We start with an antibody Fv that sat across a short helix, the neighbouring strands and the acidic tail of Hfq, a bacterial RNA-binding protein.

The target: MSKGSQNNVQDVFLNIIRRDKVPVTIFLVNGVKLQGTVIAFDNFAVMLKNHVVQMIYKHAISTVMPSRTVQLYSAPDEEEGVPST

The starting design: VH: EVQLVQSGAEVKKPGASVKVSCKASGYTSTVSNMHWVRQAPGQGLEWIGGIVGKDGKPIYRRKFQGRVTMTADTSTSTVYMELSSLRSEDTAVYYCARLRYGVFPNWGQGTLVTVSS VL: DVQVTQSPSSLSASVGDRVTITCRSSQSFLFQTYNDEFSWYLHKPGKAPQLLIYEGSNRASGVPDRFSGSGSGTDFTLTISSLQPEDFATYYCMQAGDESDTFGQGTKVEIK

Co-folded model of the target and the binder:
Amino acid sequence: MSKGSQNNVQDVFLNIIRRDKVPVTIFLVNGVKLQGTVIAFDNFAVMLKNHVVQMIYKHAISTVMPSRTVQLYSAPDEEEGVPST
Amino acid sequence: EVQLVQSGAEVKKPGASVKVSCKASGYTSTVSNMHWVRQAPGQGLEWIGGIVGKDGKPIYRRKFQGRVTMTADTSTSTVYMELSSLRSEDTAVYYCARLRYGVFPNWGQGTLVTVSS
Amino acid sequence: DVQVTQSPSSLSASVGDRVTITCRSSQSFLFQTYNDEFSWYLHKPGKAPQLLIYEGSNRASGVPDRFSGSGSGTDFTLTISSLQPEDFATYYCMQAGDESDTFGQGTKVEIK
Repeated sequence: MSKGSQNNVQDVFLNIIRRDKVPVTIFLVNGVKLQGTVIAFDNFAVMLKNHVVQMIYKHAISTVMPSRTVQLYSAPDEEEGVPST
Repeated sequence: EVQLVQSGAEVKKPGASVKVSCKASGYTSTVSNMHWVRQAPGQGLEWIGGIVGKDGKPIYRRKFQGRVTMTADTSTSTVYMELSSLRSEDTAVYYCARLRYGVFPNWGQGTLVTVSS
Repeated sequence: DVQVTQSPSSLSASVGDRVTITCRSSQSFLFQTYNDEFSWYLHKPGKAPQLLIYEGSNRASGVPDRFSGSGSGTDFTLTISSLQPEDFATYYCMQAGDESDTFGQGTKVEIK
């Protein structure tokens, strides 16, 4: 189910960070933050790995903050739109 | 256009270490998605590991854990791979490659490392 | 560990032939949204690998339309509809992973 899910910005974002192994900080709605890498997800949950693997229900998440900028809807051989410093 | 330029060929003895560099130029200023892939003679491509975090945090294939160190110098847009305790089976062409959206669209020219007694 | 098996290991073909190369993974993803984690690369001696196909079926920039990718789950196929002289090379598939990336063993396409 490749590009057919492009109307779901959440899934596109999560899959980019999963495939690129991008470290993230997940902020929960209660103010707790968790750090790790996303190894799996579905419509309801995100699996976050650090020294253990945690299942986090999406309804408990306020923000997924990647450690680097992620562009959506770009081909891999296209350059980023933001110049580097 | 992104260009990746690697350091020159190396000849090492078993038990030594080698450090290969890869300098990025062009539009990118980050080294956070730079990975290393090698090809031994007569063999296929083998992913070794890469820099995955903005702070230079590495991830390594388990086979290389404990023998490989990957580092980055963001001020020069250069990444390094150091492989220690070299053996003859480490003879290979080593490529740096940029990971984007799960694939490698940009590759260095390759660095031949020869391990011989 | 994920294993990726390509078939065939080598083939001989003539200019104009249709060529098909397959990849199979030992592991399937159980993600609701994405199971097309395969990409394809071309590699010629003395040159760096070149990305051909990403996300199973999308051609990279500048790749001719004679190259196509298809498949799903654990089985993916690269097709060259009409082989050209510049297409004699070794082809690799790769499965992207969360902790590692795994290449197939390669398929050498030689002139008959």

Nothing here was measured at the bench: both the structures and the outcomes were computed. Numbering runs sequentially along each chain, with no antibody scheme. Binder residues carry VH or VL, and unprefixed residues belong to Hfq.

In the middle of the interface, CDR-H3 lay between Asp20 on the helix and Pro76 in the tail. Acidic VL side chains faced Arg18, Arg19, Lys21 and Lys49, while CDR-L1 rested against Ala40 and Phe41, and CDR-H2 against Lys21 and Pro23. Each round altered the best design so far, which I'll call the parent.

Round one combined VH G102D with VL Y34F, and the modelled interaction got much weaker. The backbone of VH Gly102 had hydrogen-bonded to Asp20, and VL Tyr34 had leaned on Asn15 and Phe41. The variant could not be placed reliably. An aspartate beside Asp20 could bring crowding and repulsion, though the missing tyrosine hydroxyl may also have mattered. The parent stayed.

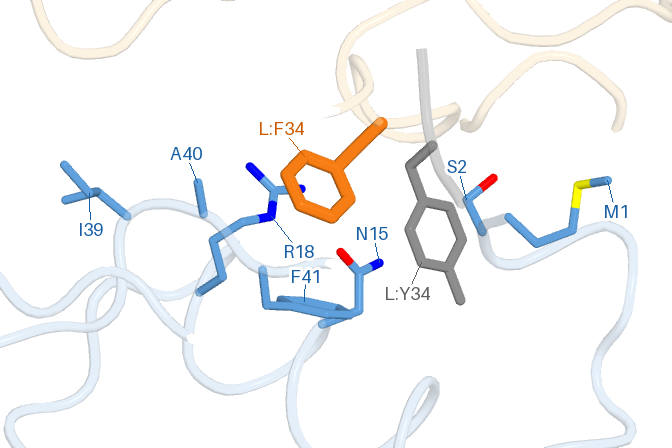
VL Y34F, with the old side chain gray, the new one orange, and target residues including Asn15 and Phe41 blue. Here and below, any dashes link polar atoms that lie close in one sampled model; only those that persist from model to model count as bonds in the text.

In round two, VL T33N and VL E37D made the modelled interaction much stronger. VL position 33 had no consistent contact before or after. The shorter acid at VL 37 kept its salt bridge to Arg18 but stopped packing on Arg19, and VH Arg100 gained a hydrogen bond to Gln71. Aspartate may have fitted the helix better, but neither substitution was tested alone. Both were carried forward.

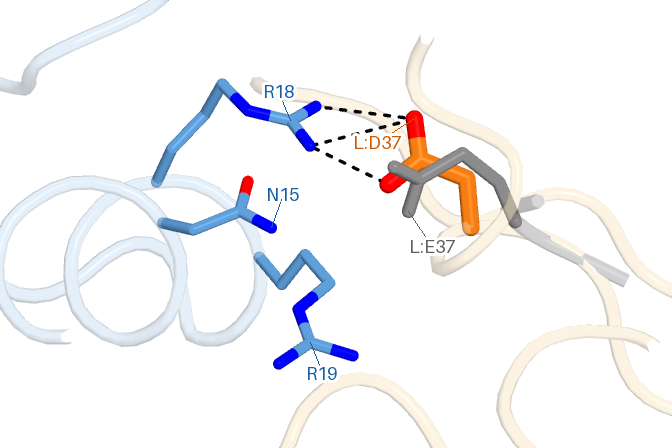
VL E37D beside the target's Asn15, Arg18 and Arg19.

Round three tried VH K54D with VH L99S and left the modelled interaction about the same. VH Lys54 had grazed Ser67, whereas the aspartate settled against Arg68. VH Leu99 had packed against Asp20, which the serine hardly reached. Either both changes mattered little or they offset each other, and neither was kept.

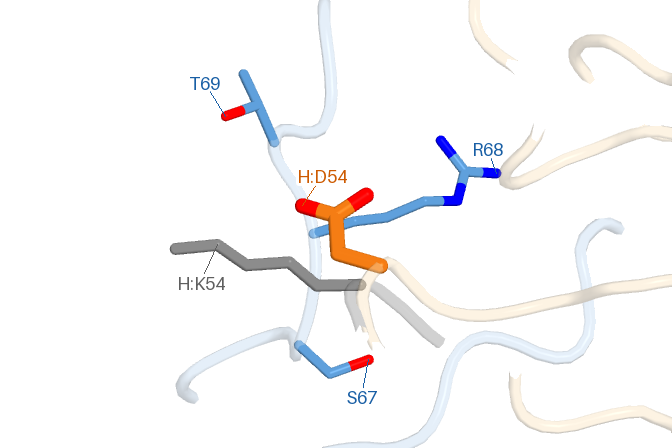
VH K54D with the target's Ser67, Arg68 and Thr69.

With VL E55K and VL S61R in round four, the modelled interaction weakened. The salt bridge from VL Glu55 to Arg19 gave way to two positive charges side by side, and VH Tyr101 lost its backbone hydrogen bond to that arginine. VL Arg61 kept the serine's backbone bond to Asp77 and added packing there, so the charge reversal seemed the likelier cause. The pair was dropped.

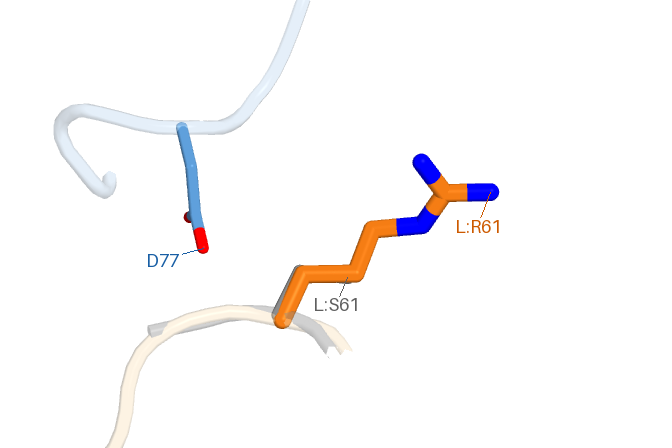
VL S61R next to the target's Asp77.

Round five made a single substitution, VL F31N, and the modelled interaction got stronger. The phenylalanine had rested on Ala40 and Phe41. Asparagine packed against Arg18 and Ala40 and hydrogen-bonded to the Phe41 backbone. A smaller side chain plausibly fitted better where helix and strand meet. This became the parent.

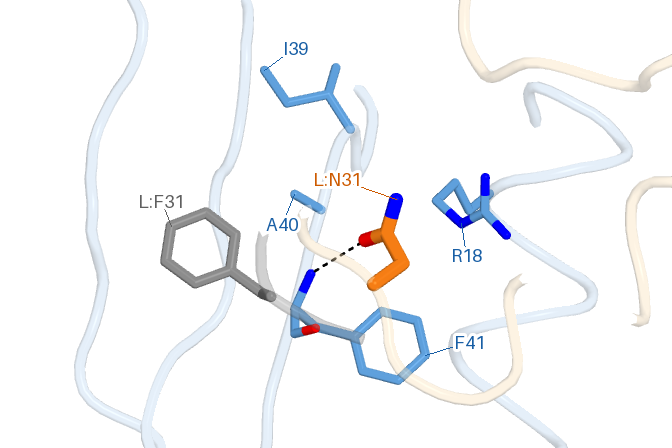
VL F31N near the target's Arg18, Ala40 and Phe41, with the old binder laid onto the new pose.

Round six took VH K54D on its own, and the modelled interaction held roughly level. Again a glancing touch on Ser67 became packing on Arg68, and elsewhere VH Val2 and VH Arg100 picked up contacts with Glu79. You might expect an acid near an arginine to pay off, but the new contacts brought no clear benefit, and the parent stood.

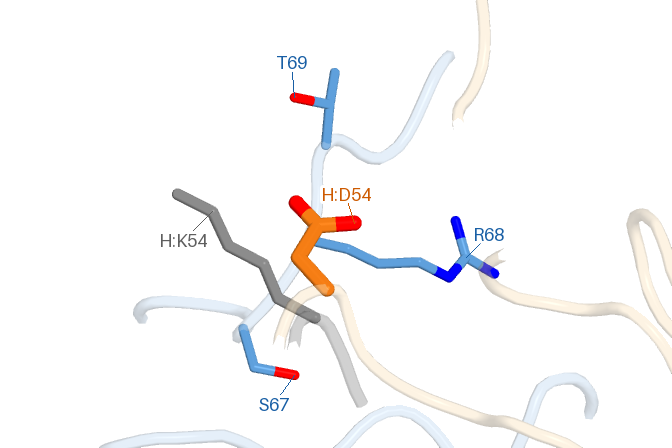
VH K54D alongside the target loop from Ser67 to Thr69.

VH G102L and VH P105L, in round seven, weakened the modelled interaction sharply. The glycine had bonded to Asp20 through its backbone, and the proline had lain against Pro76 and Asp77. With the leucines there was no dependable pose to inspect. Both variants replacing VH Gly102 had now ended this way, suggesting little room for a side chain, although each carried a second change. Neither leucine was retained.

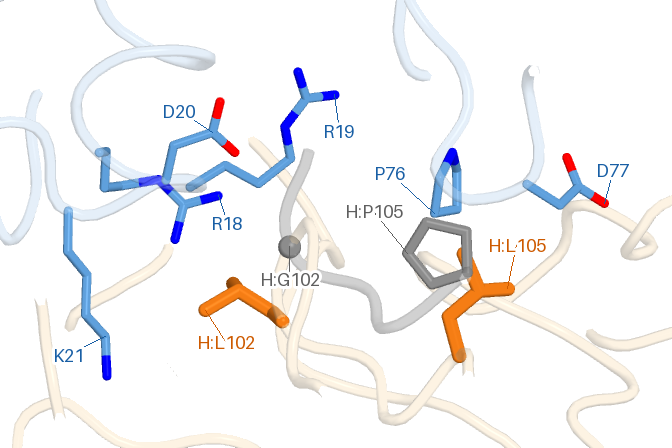
VH G102L and VH P105L with target residues including Asp20, Pro76 and Asp77.

Round eight paired VL N31L with VL Q32S, with little effect on the modelled interaction. Leucine kept only the packing on Ala40. Serine gave up the glutamine's packing on Asp42 and Asn43, along with its hydrogen bond to Asn43. The contacts don't explain why those losses were tolerated, but perhaps shedding the aromatic ring at VL 31 had mattered more than gaining a hydrogen bond. The parent was unchanged.

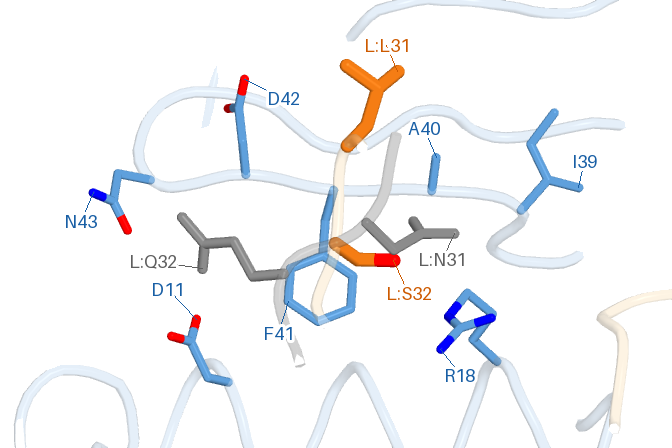
VL N31L and VL Q32S near the target's Arg18 and Ala40 through Asn43.

In round nine came VH K54H and VL A96D, and the modelled interaction became far weaker. Histidine only brushed Ser67, as lysine had. VL Ala96 had packed against Arg19, but the aspartate scarcely met it, and the whole pose shifted. My reading is that this spot suited a small nonpolar group, even with an arginine nearby. Both substitutions were set aside.

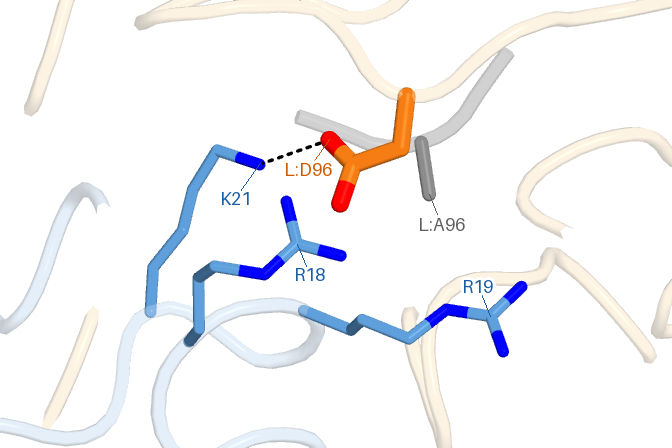
VL A96D with the target's Arg18, Arg19 and Lys21.

Round ten, VL E55Q with VL D101E, gave a much weaker modelled interaction. Glutamine still touched Arg19 but lacked the charge for a salt bridge, and VL Asp36 and VL Asp37 paired with that arginine instead. The longer acid at VL 101 kept its bridge to Lys21, yet VH packing on Asp20, Lys21 and Pro23 was partly lost. Either the missing charge or the extra length could have been responsible, and the parent remained.

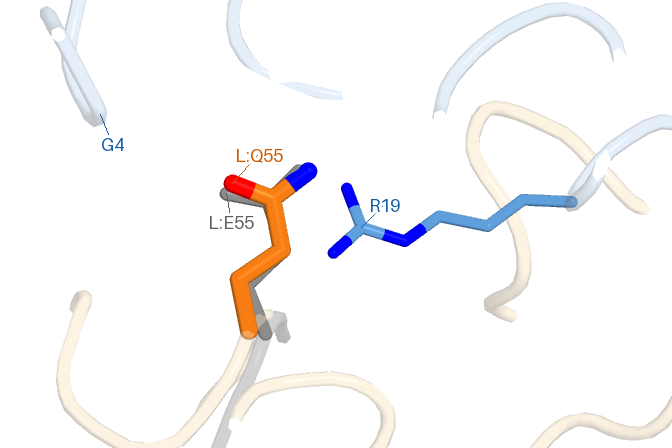
VL E55Q with the target's Arg19 and Gly4.

When round eleven joined VH N33A to VH K54D, the modelled interaction strengthened. VH position 33 only skimmed Arg68 with either residue. VH Asp54 packed against Arg68 and turned the faint Ser67 contact into a hydrogen bond between backbones, while VL Gln32 gained a bond to Asp11. Since VH K54D alone had done little in this same parent, the gain pointed to the alanine or to the combination, perhaps through extra room near Arg68. Both went into the new parent.

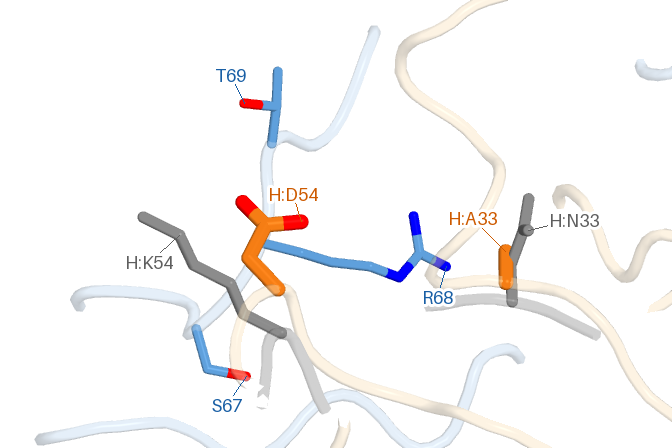
VH N33A and VH K54D around the target's Ser67, Arg68 and Thr69.

Round twelve tested VH Y101R, and the modelled interaction was essentially unchanged. The tyrosine had spread across Ile16, Gln71, Ser74, Ala75 and Pro76. Arginine retained the packing on Ile16 and Pro76 and the backbone bonds to Arg19 and Asp20, and it bonded to the Ser74 backbone, though its charge sat close to Arg19. Backbone contacts and a large side chain may have been enough here. The parent kept its tyrosine.

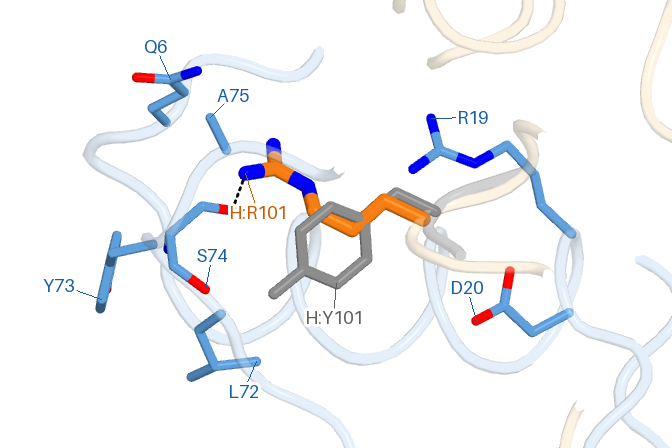
VH Y101R among target residues including Arg19, Asp20 and Ser74.

Round thirteen brought VH V52L and VH D54R, and the modelled interaction got weaker. Leucine kept the valine's packing on Lys21 and Pro23 and added a backbone bond to Arg68. Arginine preserved the aspartate's contacts and added hydrogen bonds to Ser67 and Thr69. So more local contacts were no guarantee. Positive charge beside Arg68, or the accompanying loss of VH Trp47 packing on Lys21, may have outweighed them. The pair was discarded.

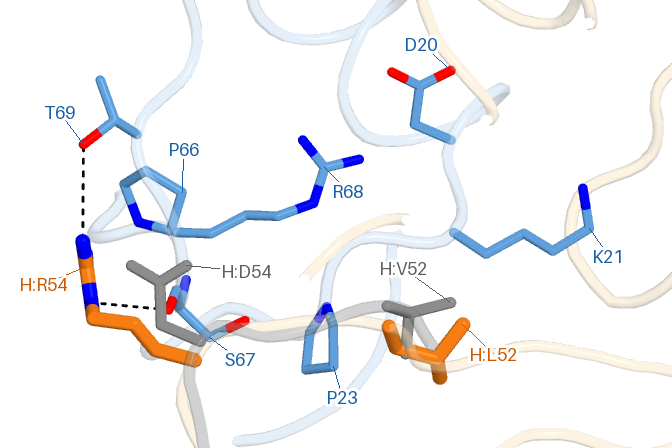
VH V52L and VH D54R with the target's Lys21, Pro23, Ser67, Arg68 and Thr69.

After VL N33S in round fourteen, the modelled interaction stayed about where it was. Asparagine had made only glancing contact with Asp11, Asn15, Arg18 and Phe41, and serine just brushed Arg18. That fitted a position bearing little of the load. The asparagine stayed.

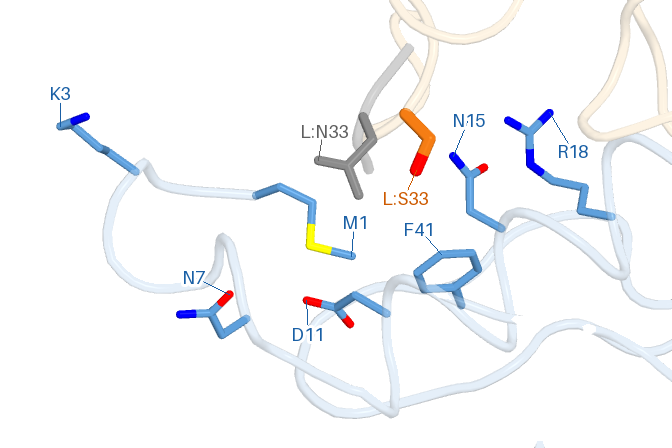
VL N33S near the target's Asp11, Asn15, Arg18 and Phe41.

Round fifteen introduced VH V52E and VL S100D, which left the modelled interaction far weaker. The glutamate formed a salt bridge with Arg68, but it abandoned the valine's packing on Lys21 and brought negative charge close to Asp20. VL position 100 hardly met Lys21 in either form. Placing an acid in a nonpolar contact beside another acid was the more plausible cost, though it was not isolated. Neither change was adopted.

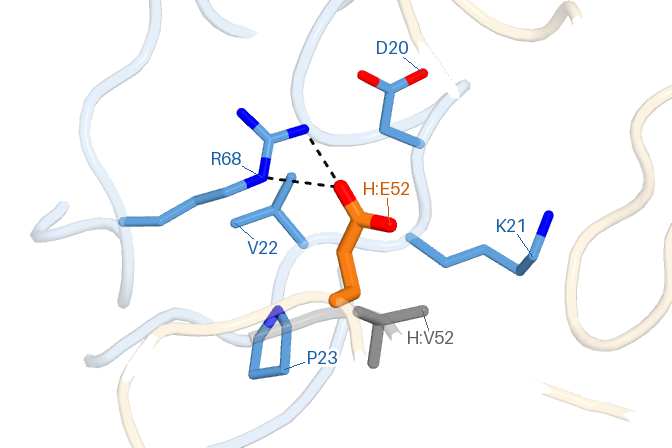
VH V52E with the target's Asp20 through Pro23, and Arg68.

In round sixteen, VH N106H and VL E99Q made no appreciable difference to the modelled interaction. Histidine grazed the tail at Pro76, Asp77 and Glu79, where asparagine had made no lasting contact. Glutamine exchanged the glutamate's salt bridge to Lys49 for a hydrogen bond to Thr37, suggesting that this bridge was replaceable. The parent carried on.

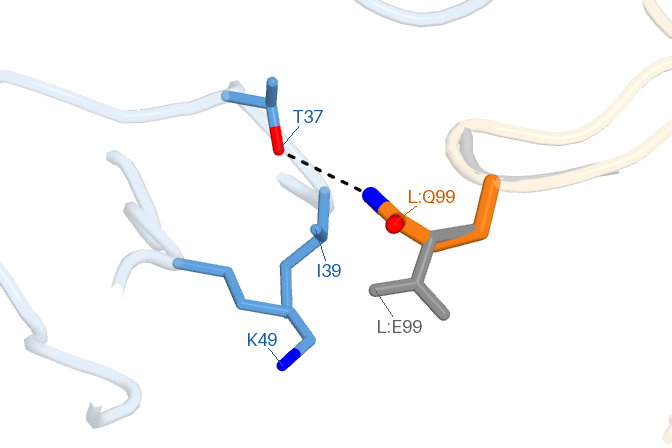
VL E99Q beside the target's Thr37, Ile39 and Lys49.

Round seventeen made VH P105I, and the modelled interaction came out much as before. Isoleucine lay against Pro76 and Asp77 just as proline had, while VH Arg100 and VH Tyr101 traded some contacts for new ones with Tyr73. Nonpolar packing seemed to matter more than the proline ring itself, which also cast more suspicion on the glycine substitution in round seven. The proline was retained.

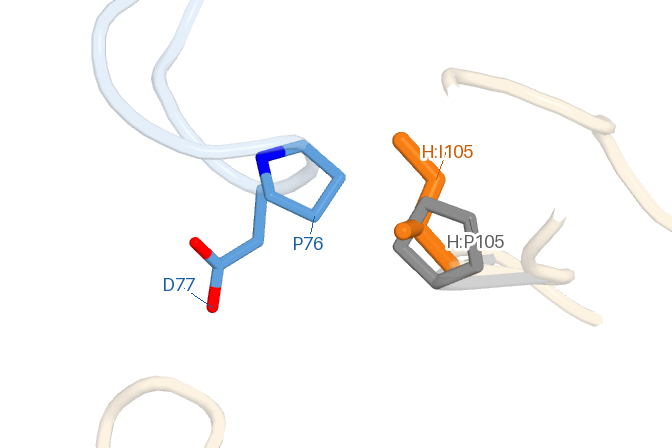
VH P105I against the target's Pro76 and Asp77.

The best design overall was therefore the one from round eleven, carrying VH N33A and K54D with VL F31N, T33N and E37D. Its modelled interaction was much stronger than that of the start, although the interface was predicted with only moderate confidence.

Its sequence: VH: EVQLVQSGAEVKKPGASVKVSCKASGYTSTVSAMHWVRQAPGQGLEWIGGIVGDDGKPIYRRKFQGRVTMTADTSTSTVYMELSSLRSEDTAVYYCARLRYGVFPNWGQGTLVTVSS VL: DVQVTQSPSSLSASVGDRVTITCRSSQSFLNQNYNDDFSWYLHKPGKAPQLLIYEGSNRASGVPDRFSGSGSGTDFTLTISSLQPEDFATYYCMQAGDESDTFGQGTKVEIK

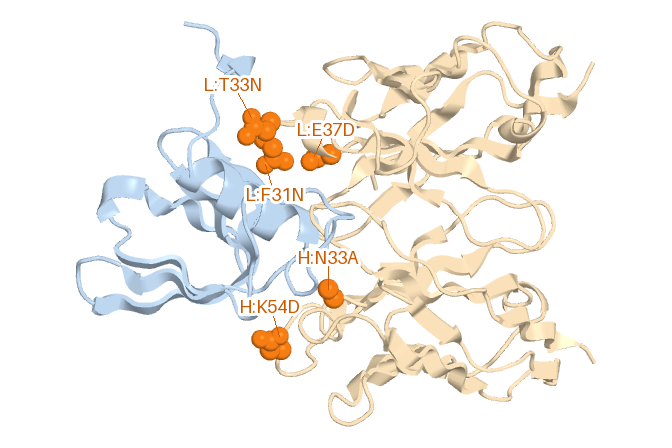
The whole final complex, with the target pale blue, the binder pale orange, and side chains that differ from the start as orange spheres.

So what did this target want? The predictions favored a CDR-H3 backbone held close to Arg19 and Asp20, with glycine at VH 102, a large tyrosine or arginine at VH 101, and nonpolar side chains at VH 103 and 105 against Pro76, while VH Arg100 gripped the acidic tail. They favored acids facing the basic patch: aspartate at VL 37 for Arg18, glutamate at VL 55 for Arg19, and aspartate at VL 101 for Lys21. Around those, they favored compact residues, with asparagine over phenylalanine at VL 31, valine at VH 52, and alanine at VH 33 and VL 96.

Because many substitutions came in pairs, the warnings remain inferences. Still, the predictions argued against adding a side chain at VH 102, removing or reversing the charge at VL 55, or putting an acid into the nonpolar contacts at VH 52 and VL 96, however inviting a nearby arginine looked.